# Side-chain replacements in a minibinder for a Microbacteriaceae cupin

The binder covered a surface made mostly of β-strands on a cupin domain-containing protein from Microbacteriaceae. This surface offered an exposed strand edge beside a hydrophobic patch with charged residues at its rim.

Target sequence: MQHIGMTANALRPGEEAGYWHTHTRIEELYVVLEGRGQMGLDDDVIDVGPGSVVRVGQNVWRTWRAMPDGDGELRWLCIRAGGEALPPLPDDSSRDPERPMPW

Starting binder, 65 residues: QLKLLRLVFEFDDDDDEENAAAFYRAVSPFLSPKQRRVFKRPLPVIMKQIKELGGSFYASTTKLQ

The predicted pose of the binder on its target:
């Protein structure tokens, strides 16, 4: 039996996560359904769009934005797992509000 | 705009087709018809990755598209 959490997410064009963050226990799978965006993943920046599947491992710093010139919202599912039971997110996450965005 | 959905997903070790069908049935009610088409295409890859989530000790970021 595997416990997974899932969120459905949307950003309007130009909206951003606003900070970098990381998780020490969970891994996440981002499945993009609509729109265009970018993810920062440690030192990498990737483009994402409908059908993109991005796995983000433990201790990877992540951030994201919807492209400012996009025609509509960036919409995606975030699927997370961290073993038998999911940890409370505040206990598993750290933020870095001073780290600049890569775009 | 975040919405939280909680799923408990049980894999049948010998039935990858049924596992994918069961996961699709759980997720599809929250998707529009257009989103369902987008979601179904990578579903085999999604299922492979879901089986591995939370089990990697030194997992790196993986781009699948």
């Amino acid at each position: 039996m595997q416990h997974i959490g899932m969120t459905a997410n949307a950003l309007r064009p130009g909206e951003e996560a606003g900070y970098w963050h990381t998780h020490t226990r969970i891994e996440e799978l981002y499945v993009v359904l609509e729109g265009r965006g970018q993810m920062g993943l440690d030192d990498d920046v990737i483009d994402v769009g409908p059908g993109s599947v991005v796995r983000v491992g433990q201790n990877v710093w992540r951030t994201w934005r919807a492209m400012p010139d996009g025609d509509g919202e960036l919409r995606w599912l975030c699927i997370r797992a961290g073993g038998e039971a999911l940890p409370p997110l505040p206990d598993d996450s750290s933020r870095d509000p001073e780290r600049p965005m890569p775009w | 705009q975040l919405k939280l959905l909680r799923l408990v997903f049980e894999f049948d070790d010998d039935d990858d087709e049924e596992n994918a069908a069961a996961f699709y049935r759980a997720v599809s009610p929250f998707l529009s018809p257009k989103q369902r088409r987008v979601f179904k295409r990578p579903l085999p890859v999604i299922m492979k990755q879901i089986k591995e989530l939370g089990g990697s000790f030194y997992a790196s970021t993986t781009k699948l598209q």

The binder's first strand paired with the target's N-terminal strand, and its first helix touched the target's Ile4, Met6 and Ile79. Its second helix lay across the target's Leu29, Val31, Leu33 and Val53, ending near Arg55. All structures and outcomes here were computed, and no affinity was measured.

## Candidate 1: Ser60Pro

With Ser60Pro, predicted binding was much stronger than for the starting design. Neither side chain at this binder loop position held a steady target contact, and the binder's Phe23 lost its packing against the target's Ile79, so direct contacts did not explain the gain. Proline restricts the backbone and may have helped position the binder's C-terminal strand, which lay alongside the target's Val53 and Arg55. This became the running best.

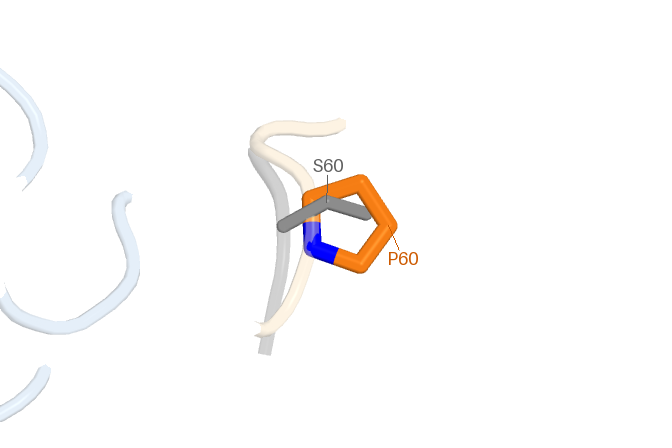
Ser60Pro, with the old side chain gray and the new one orange; target residues, blue in these close-ups, are too distant to appear. In every panel, a dashed line is a polar contact in that particular model; the text counts only contacts that most of the models share.

## Candidate 2: Phe9Leu

Phe9Leu, in the binder's first strand, was predicted to be deleterious. Leucine kept the backbone hydrogen bond to the target's Gln2 and added packing against Ile4, while the binder's Phe23 regained the target's Ile79. The added contacts left the decline unexplained, and Phe9 stayed.

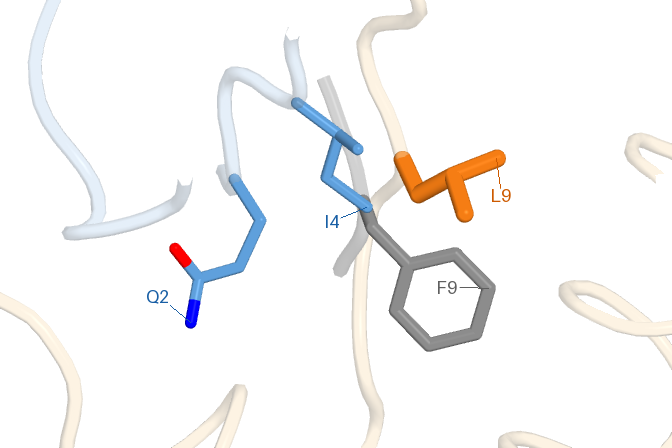
Phe9Leu with the target's Gln2 and Ile4.

## Candidate 3: Gln65Asn

Predicted binding was essentially unchanged by Gln65Asn at the binder's C-terminus. Glutamine had made a backbone hydrogen bond with the target's Val53. The shorter asparagine bonded to the backbone of Gly51 and Val53 and packed against Val53, apparently an even exchange. It was not adopted.

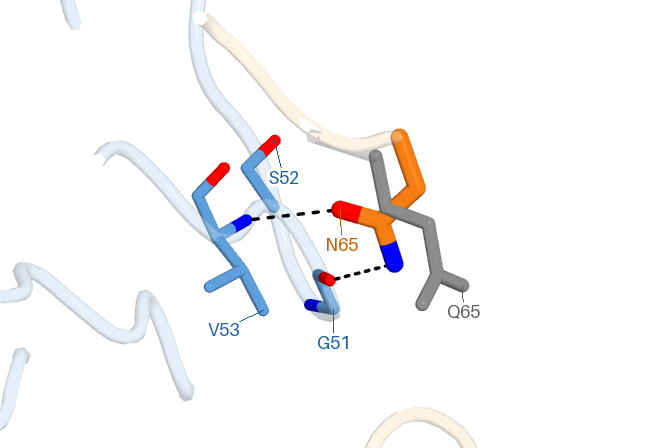
Gln65Asn with the target's Gly51, Ser52 and Val53.

## Candidate 4: Gln65Thr

Gln65Thr was predicted to be neutral. Threonine also hydrogen-bonded to the target backbone at Gly51 and Val53, without asparagine's packing. Several polar side chains thus seemed able to serve here, and the running best kept glutamine.

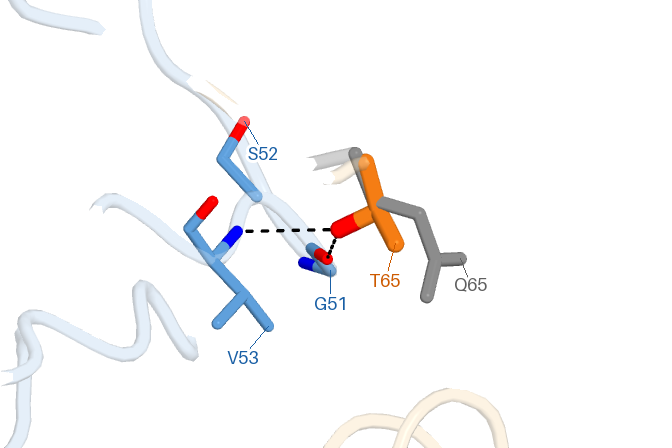
Gln65Thr with the target's Gly51, Ser52 and Val53.

## Candidate 5: Phe23Val/Thr62Val

Phe23Val/Thr62Val was expected to reduce affinity sharply. The binder's Phe23 had packed from the first helix against the target's Met6, and Thr62 had paired its backbone with the target's Arg55. The variant could not be placed reliably on the target. Losing either the ring or the hydroxyl might have been responsible, and both replacements were dropped.

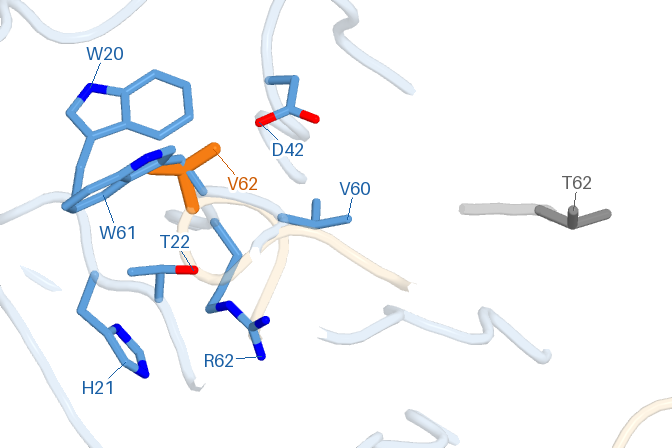
Thr62Val laid onto the earlier design's pose, with target residues including Trp20, Val60, Trp61 and Arg62.

## Candidate 6: Leu53Met/Lys63Val

Leu53Met/Lys63Val was predicted to be beneficial. In the loop after the binder's second helix, Leu53 had packed against the target's Glu27 and Ala81 and made a backbone hydrogen bond to Gln2. Methionine kept these and also reached Glu28, Leu29 and Arg55, plausibly because its unbranched chain could bend into the site.

In the binder's C-terminal strand, Val63 retained lysine's packing on the target's Ile46 but lost its hydrogen bond to the Asp47 backbone. Elsewhere, the binder's Gln1 and Leu7 gained packing against the target's Thr7 and Ile4, respectively. This comparison could not divide the credit, and both replacements entered the running best.

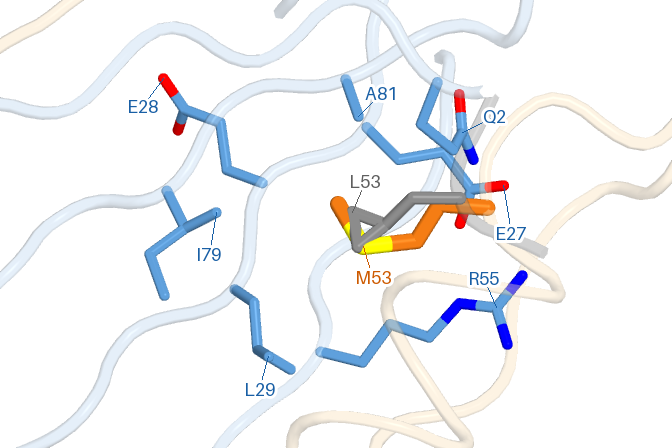
Leu53Met with target residues including Glu27, Glu28, Leu29, Arg55 and Ala81.

## Candidate 7: Pro60Glu

Pro60Glu made predicted binding much weaker. Proline had only grazed the target's Arg55, and glutamate found no stable partner. Far away, the binder's Leu2 and Leu4 lost their backbone hydrogen bonds to the target's Ala8 and Met6, although some packing was gained along the first strand. Like serine, glutamate may have left the loop too flexible. Pro60 was retained.

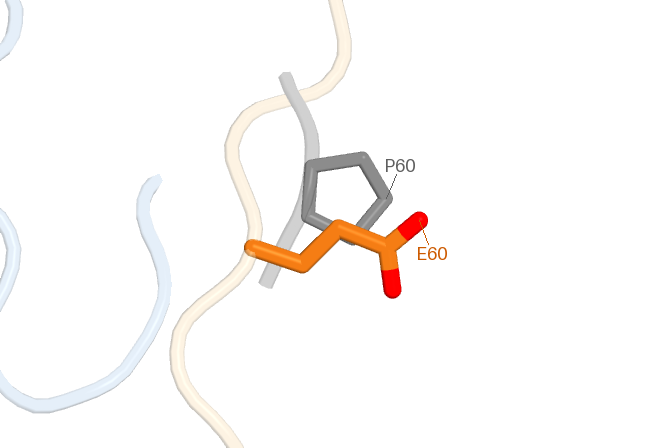
Pro60Glu, with no target residue near enough to be drawn.

## Candidate 8: Met53Gln

A large reduction in affinity was expected from Met53Gln. No dependable model of the complex emerged, so the new contacts were unknown. Glutamine resembles methionine in length, but its polar amide may have been a poor match for the target's Leu29 and Ala81, which methionine had touched. The replacement was discarded.

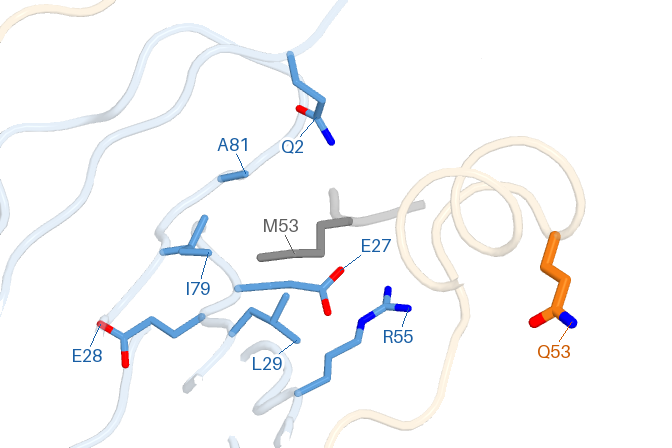
Met53Gln laid onto the earlier design's pose, with target residues including Glu27, Leu29, Arg55 and Ala81.

## Candidate 9: Gln65Val

Gln65Val was predicted to be strongly deleterious. In the running best, Gln65 hydrogen-bonded to the backbone of the target's Asp47, whereas valine merely brushed Gly51. The similarly shaped threonine had been tolerated in an earlier background, suggesting that this terminus benefited from a side chain able to hydrogen-bond. Glutamine stayed.

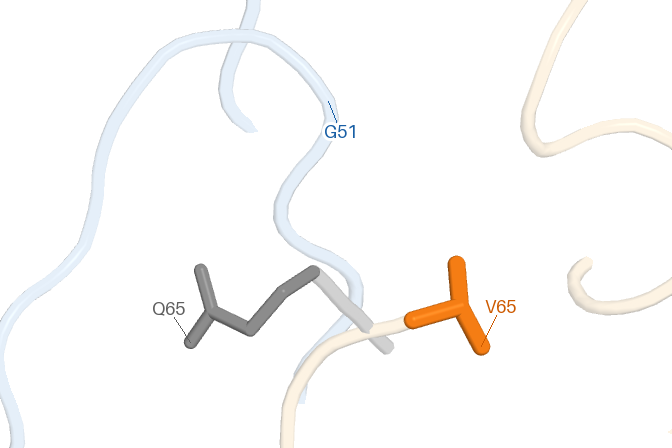
Gln65Val with the target's Gly51, the old binder laid onto the new pose.

## Candidate 10: Val63Ile

No appreciable change in affinity was expected from Val63Ile. Both β-branched residues packed against the target's Ile46, and the binder's Glu10 picked up a contact with the target's Met1. The extra carbon seemed to fit without adding anything useful, so Val63 remained.

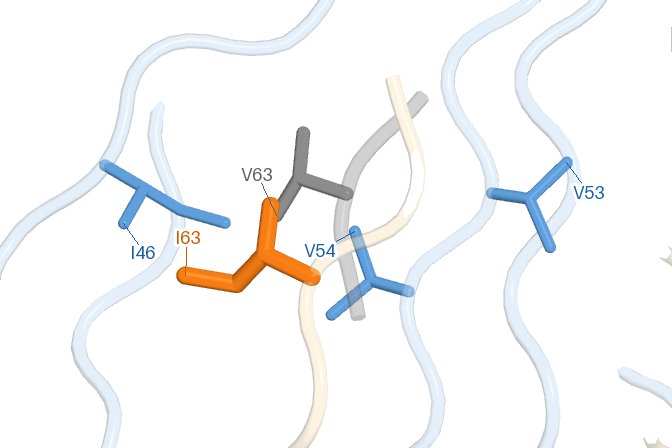
Val63Ile with the target's Ile46, Val53 and Val54.

## Candidate 11: Gln49Val/Lys51Tyr

For Gln49Val/Lys51Tyr, both in the binder's second helix, predicted binding was far weaker. Gln49 had packed on the target's Leu29 and hydrogen-bonded to Arg55; valine touched both but could not make that bond. Tyr51, like lysine, scarcely reached the target's Gln2. The binder's Leu2 and Leu4 lost their strand pairing, and its Arg6 came near the target's like-charged Arg80. Neither replacement could be blamed alone, and neither was kept.

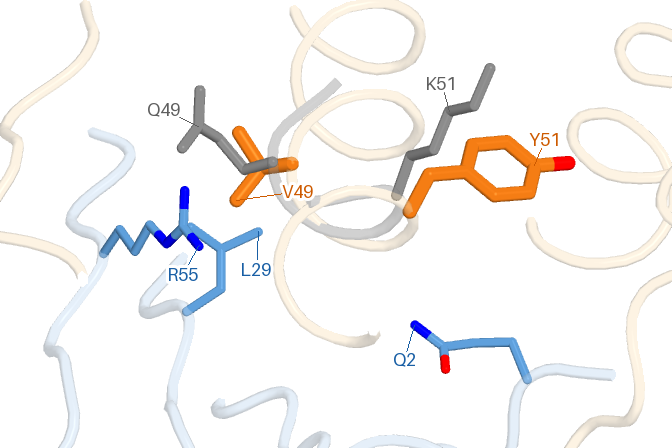
Gln49Val/Lys51Tyr with the target's Gln2, Leu29 and Arg55.

## Candidate 12: Gln49Arg/Pro60Ser

Gln49Arg/Pro60Ser was expected to reduce affinity greatly. The binder's position on the target became uncertain. Arginine would have put a positive charge where Gln49 had bonded to the target's Arg55, inviting repulsion. However, serine also undid the earlier favorable proline replacement, so the arginine's share was unknown. The pair was set aside.

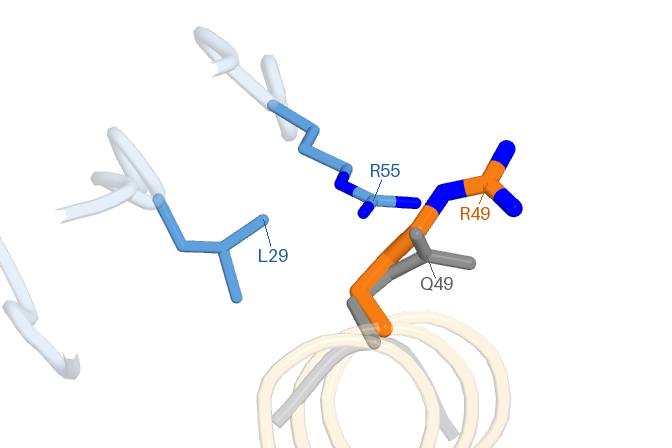
Gln49Arg with the target's Leu29 and Arg55.

## Candidate 13: Gln1Asn/Phe9Ala

Predicted binding weakened with Gln1Asn/Phe9Ala. The binder's Gln1 had packed against the target's Thr7, while asparagine only skimmed Ala8, Asn9 and Ala10. Ala9 in the binder preserved the backbone bond to the target's Gln2. The binder's Leu2 and Leu4 lost their pairing, and Lys3 took over the target's Ala8, suggesting that the strand had slipped. Either replacement might have caused this, and the running best stood.

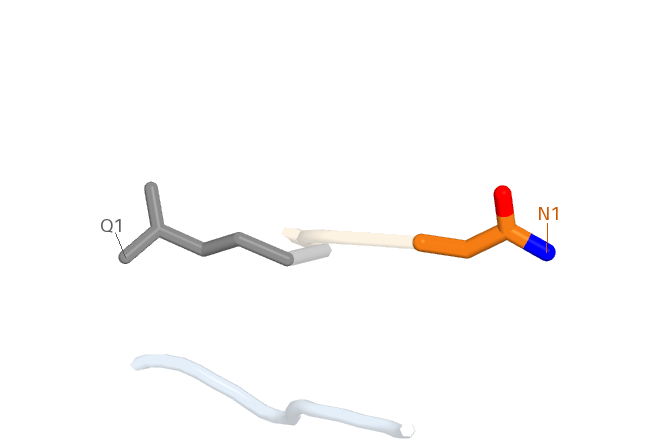
Gln1Asn, with the old binder laid onto the new pose and no target residue close enough to show.

## Candidate 14: Met53Leu

The reversion Met53Leu was predicted to be highly deleterious. Leucine still packed against the target's Glu27, Arg55 and Ala81, but lost Glu28, Leu29 and the backbone bond to Gln2. The pairing of the binder's Leu2 and Leu4 also disappeared. Because Val63 was still present, this isolated a benefit of methionine in that background. Together with the glutamine result, it suggested that both nonpolar character and flexible reach mattered. Met53 was kept.

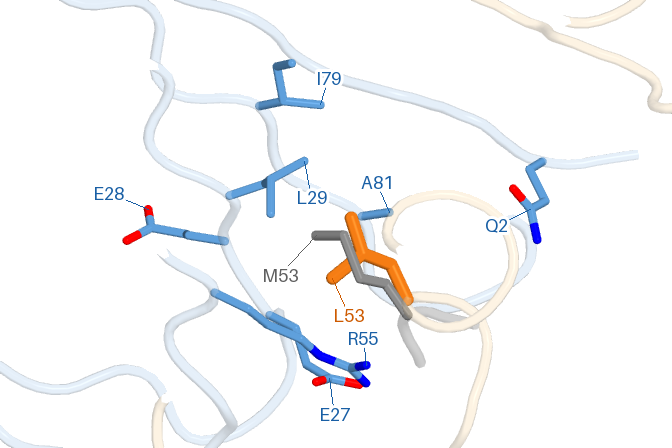
Met53Leu with target residues including Gln2, Glu27, Glu28, Leu29, Arg55 and Ala81.

## Candidate 15: Val8Met/Glu52Asp

Val8Met/Glu52Asp left predicted binding about the same. In the binder's first strand, methionine packed against the target's Met1 and His3, as valine had. At the end of the second helix, aspartate preserved glutamate's salt bridge to the target's Arg55 and also packed against it. Each conserved the existing chemistry, which probably explained the tolerance, but neither was carried forward.

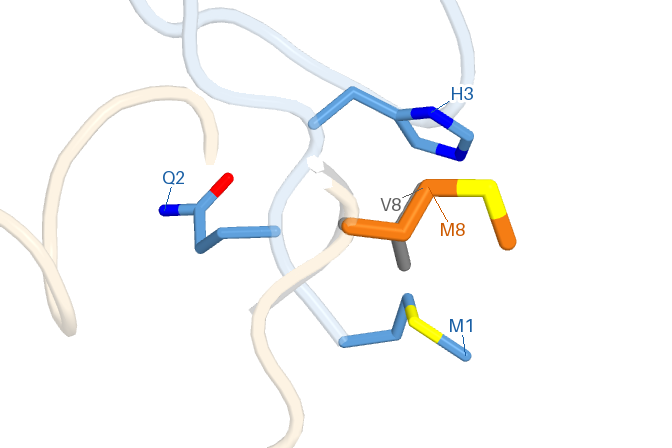
Val8Met with the target's Met1, Gln2 and His3.

## Candidate 16: Leu31Phe

Leu31Phe, in the loop between the binder's helices, was expected to reduce affinity. Phenylalanine retained leucine's contact with the target's Leu77 and added Leu33, but the binder's Leu2 and Leu4 lost their backbone bonds. The bulkier ring may have nudged the binder out of alignment. Leu31 stayed.

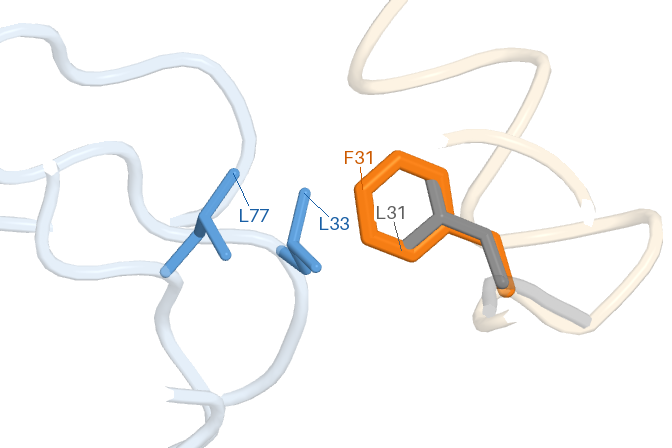
Leu31Phe with the target's Leu33 and Leu77.

## Candidate 17: Phe9Trp

Predicted binding was weaker with Phe9Trp. Tryptophan kept the backbone bond to the target's Gln2 and gained no contacts, while the binder's Leu2 and Leu4 again lost their pairing. Since the smaller leucine had also fared worse, phenylalanine's particular shape may have supported the binder's own fold. It was retained.

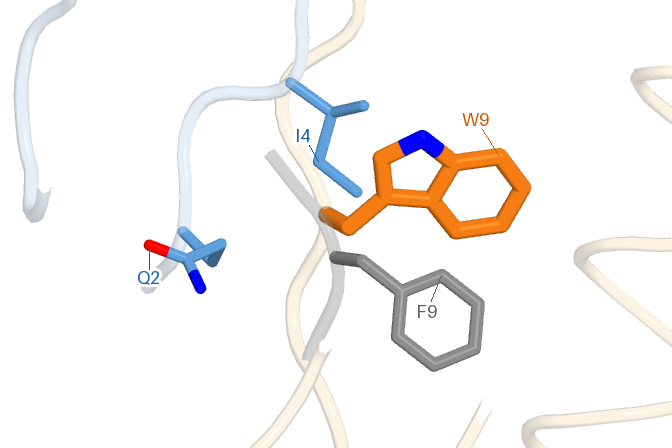
Phe9Trp with the target's Gln2 and Ile4.

## Candidate 18: Val27Ala/Gly54Ser

Val27Ala/Gly54Ser was predicted to be severely deleterious. In the binder's first helix, alanine still touched the target's Met6, as valine had. In the loop after the second helix, Gly54 had made a backbone hydrogen bond to the target's Glu27; serine lost it and packed against Gln2. The binder's Leu2 and Leu4 also came unpaired. Reduced helix packing or a loop geometry that needed glycine could have been the cause, and both replacements were rejected.

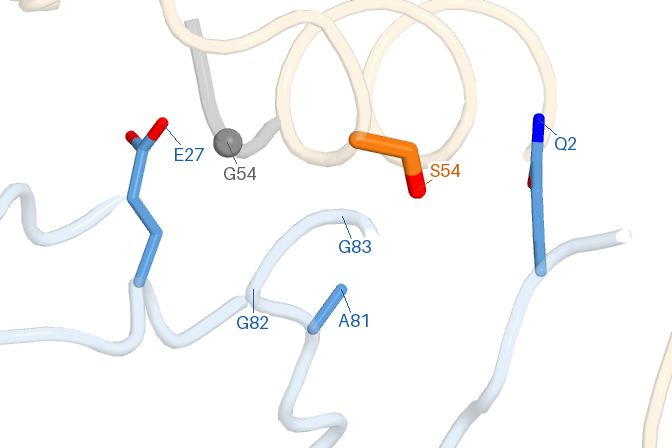
Gly54Ser with the target's Gln2, Glu27, Ala81, Gly82 and Gly83.

## The final design and the target's preferences

The best design overall was candidate 6, carrying Leu53Met/Ser60Pro/Lys63Val. Its interface was modelled with confidence, and its predicted binding was much stronger than that of the starting design.

Final sequence: QLKLLRLVFEFDDDDDEENAAAFYRAVSPFLSPKQRRVFKRPLPVIMKQIKEMGGSFYAPTTVLQ

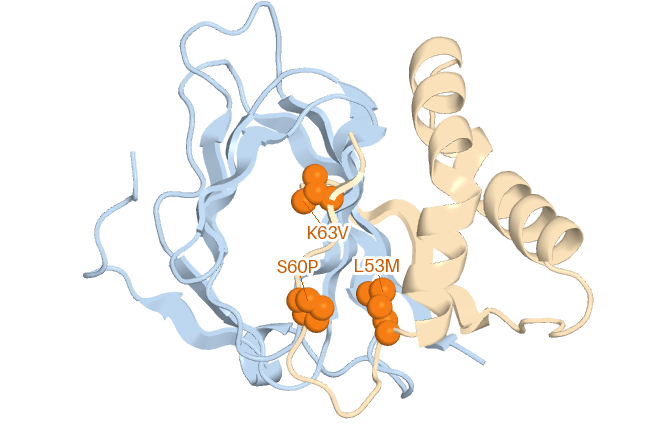
The final complex, with the target pale blue, the binder pale orange and the side chains that differ from the start as orange spheres.

The predictions favored a binder that paired with the target at two strand edges. Its first strand ran along the target's Gln2 to Ala8, and its Thr62 and Leu64 paired with the target's Arg55 and Val53. Loss of the binder's Leu2 and Leu4 backbone bonds accompanied many weaker predictions, though it was not shown to cause them.

Between those edges, the binder's Phe23 and Val27 covered the target's Met6, while its Leu31, Val38, Phe39, Pro42 and Ile46 covered the hydrophobic patch around the target's Leu29, Val31, Leu33, Val53 and Leu77. Most of these were never varied alone.

The clearest predicted preferences in the binder were flexible, nonpolar methionine at 53, rigid proline at 60, phenylalanine at 9 and a hydrogen-bonding side chain at 65. Valine and isoleucine served equally at 63. The target's Arg55 was met by the neutral, polar Gln49 and by an acidic residue at 52. Keeping Gln49 and Gly54 appeared prudent, although both were changed only within pairs.

The predictions argued against leucine or glutamine at binder position 53, serine or glutamate at 60, leucine or tryptophan at 9, phenylalanine at 31 and valine at 65. Added hydrophobic contacts alone did not ensure stronger predicted binding.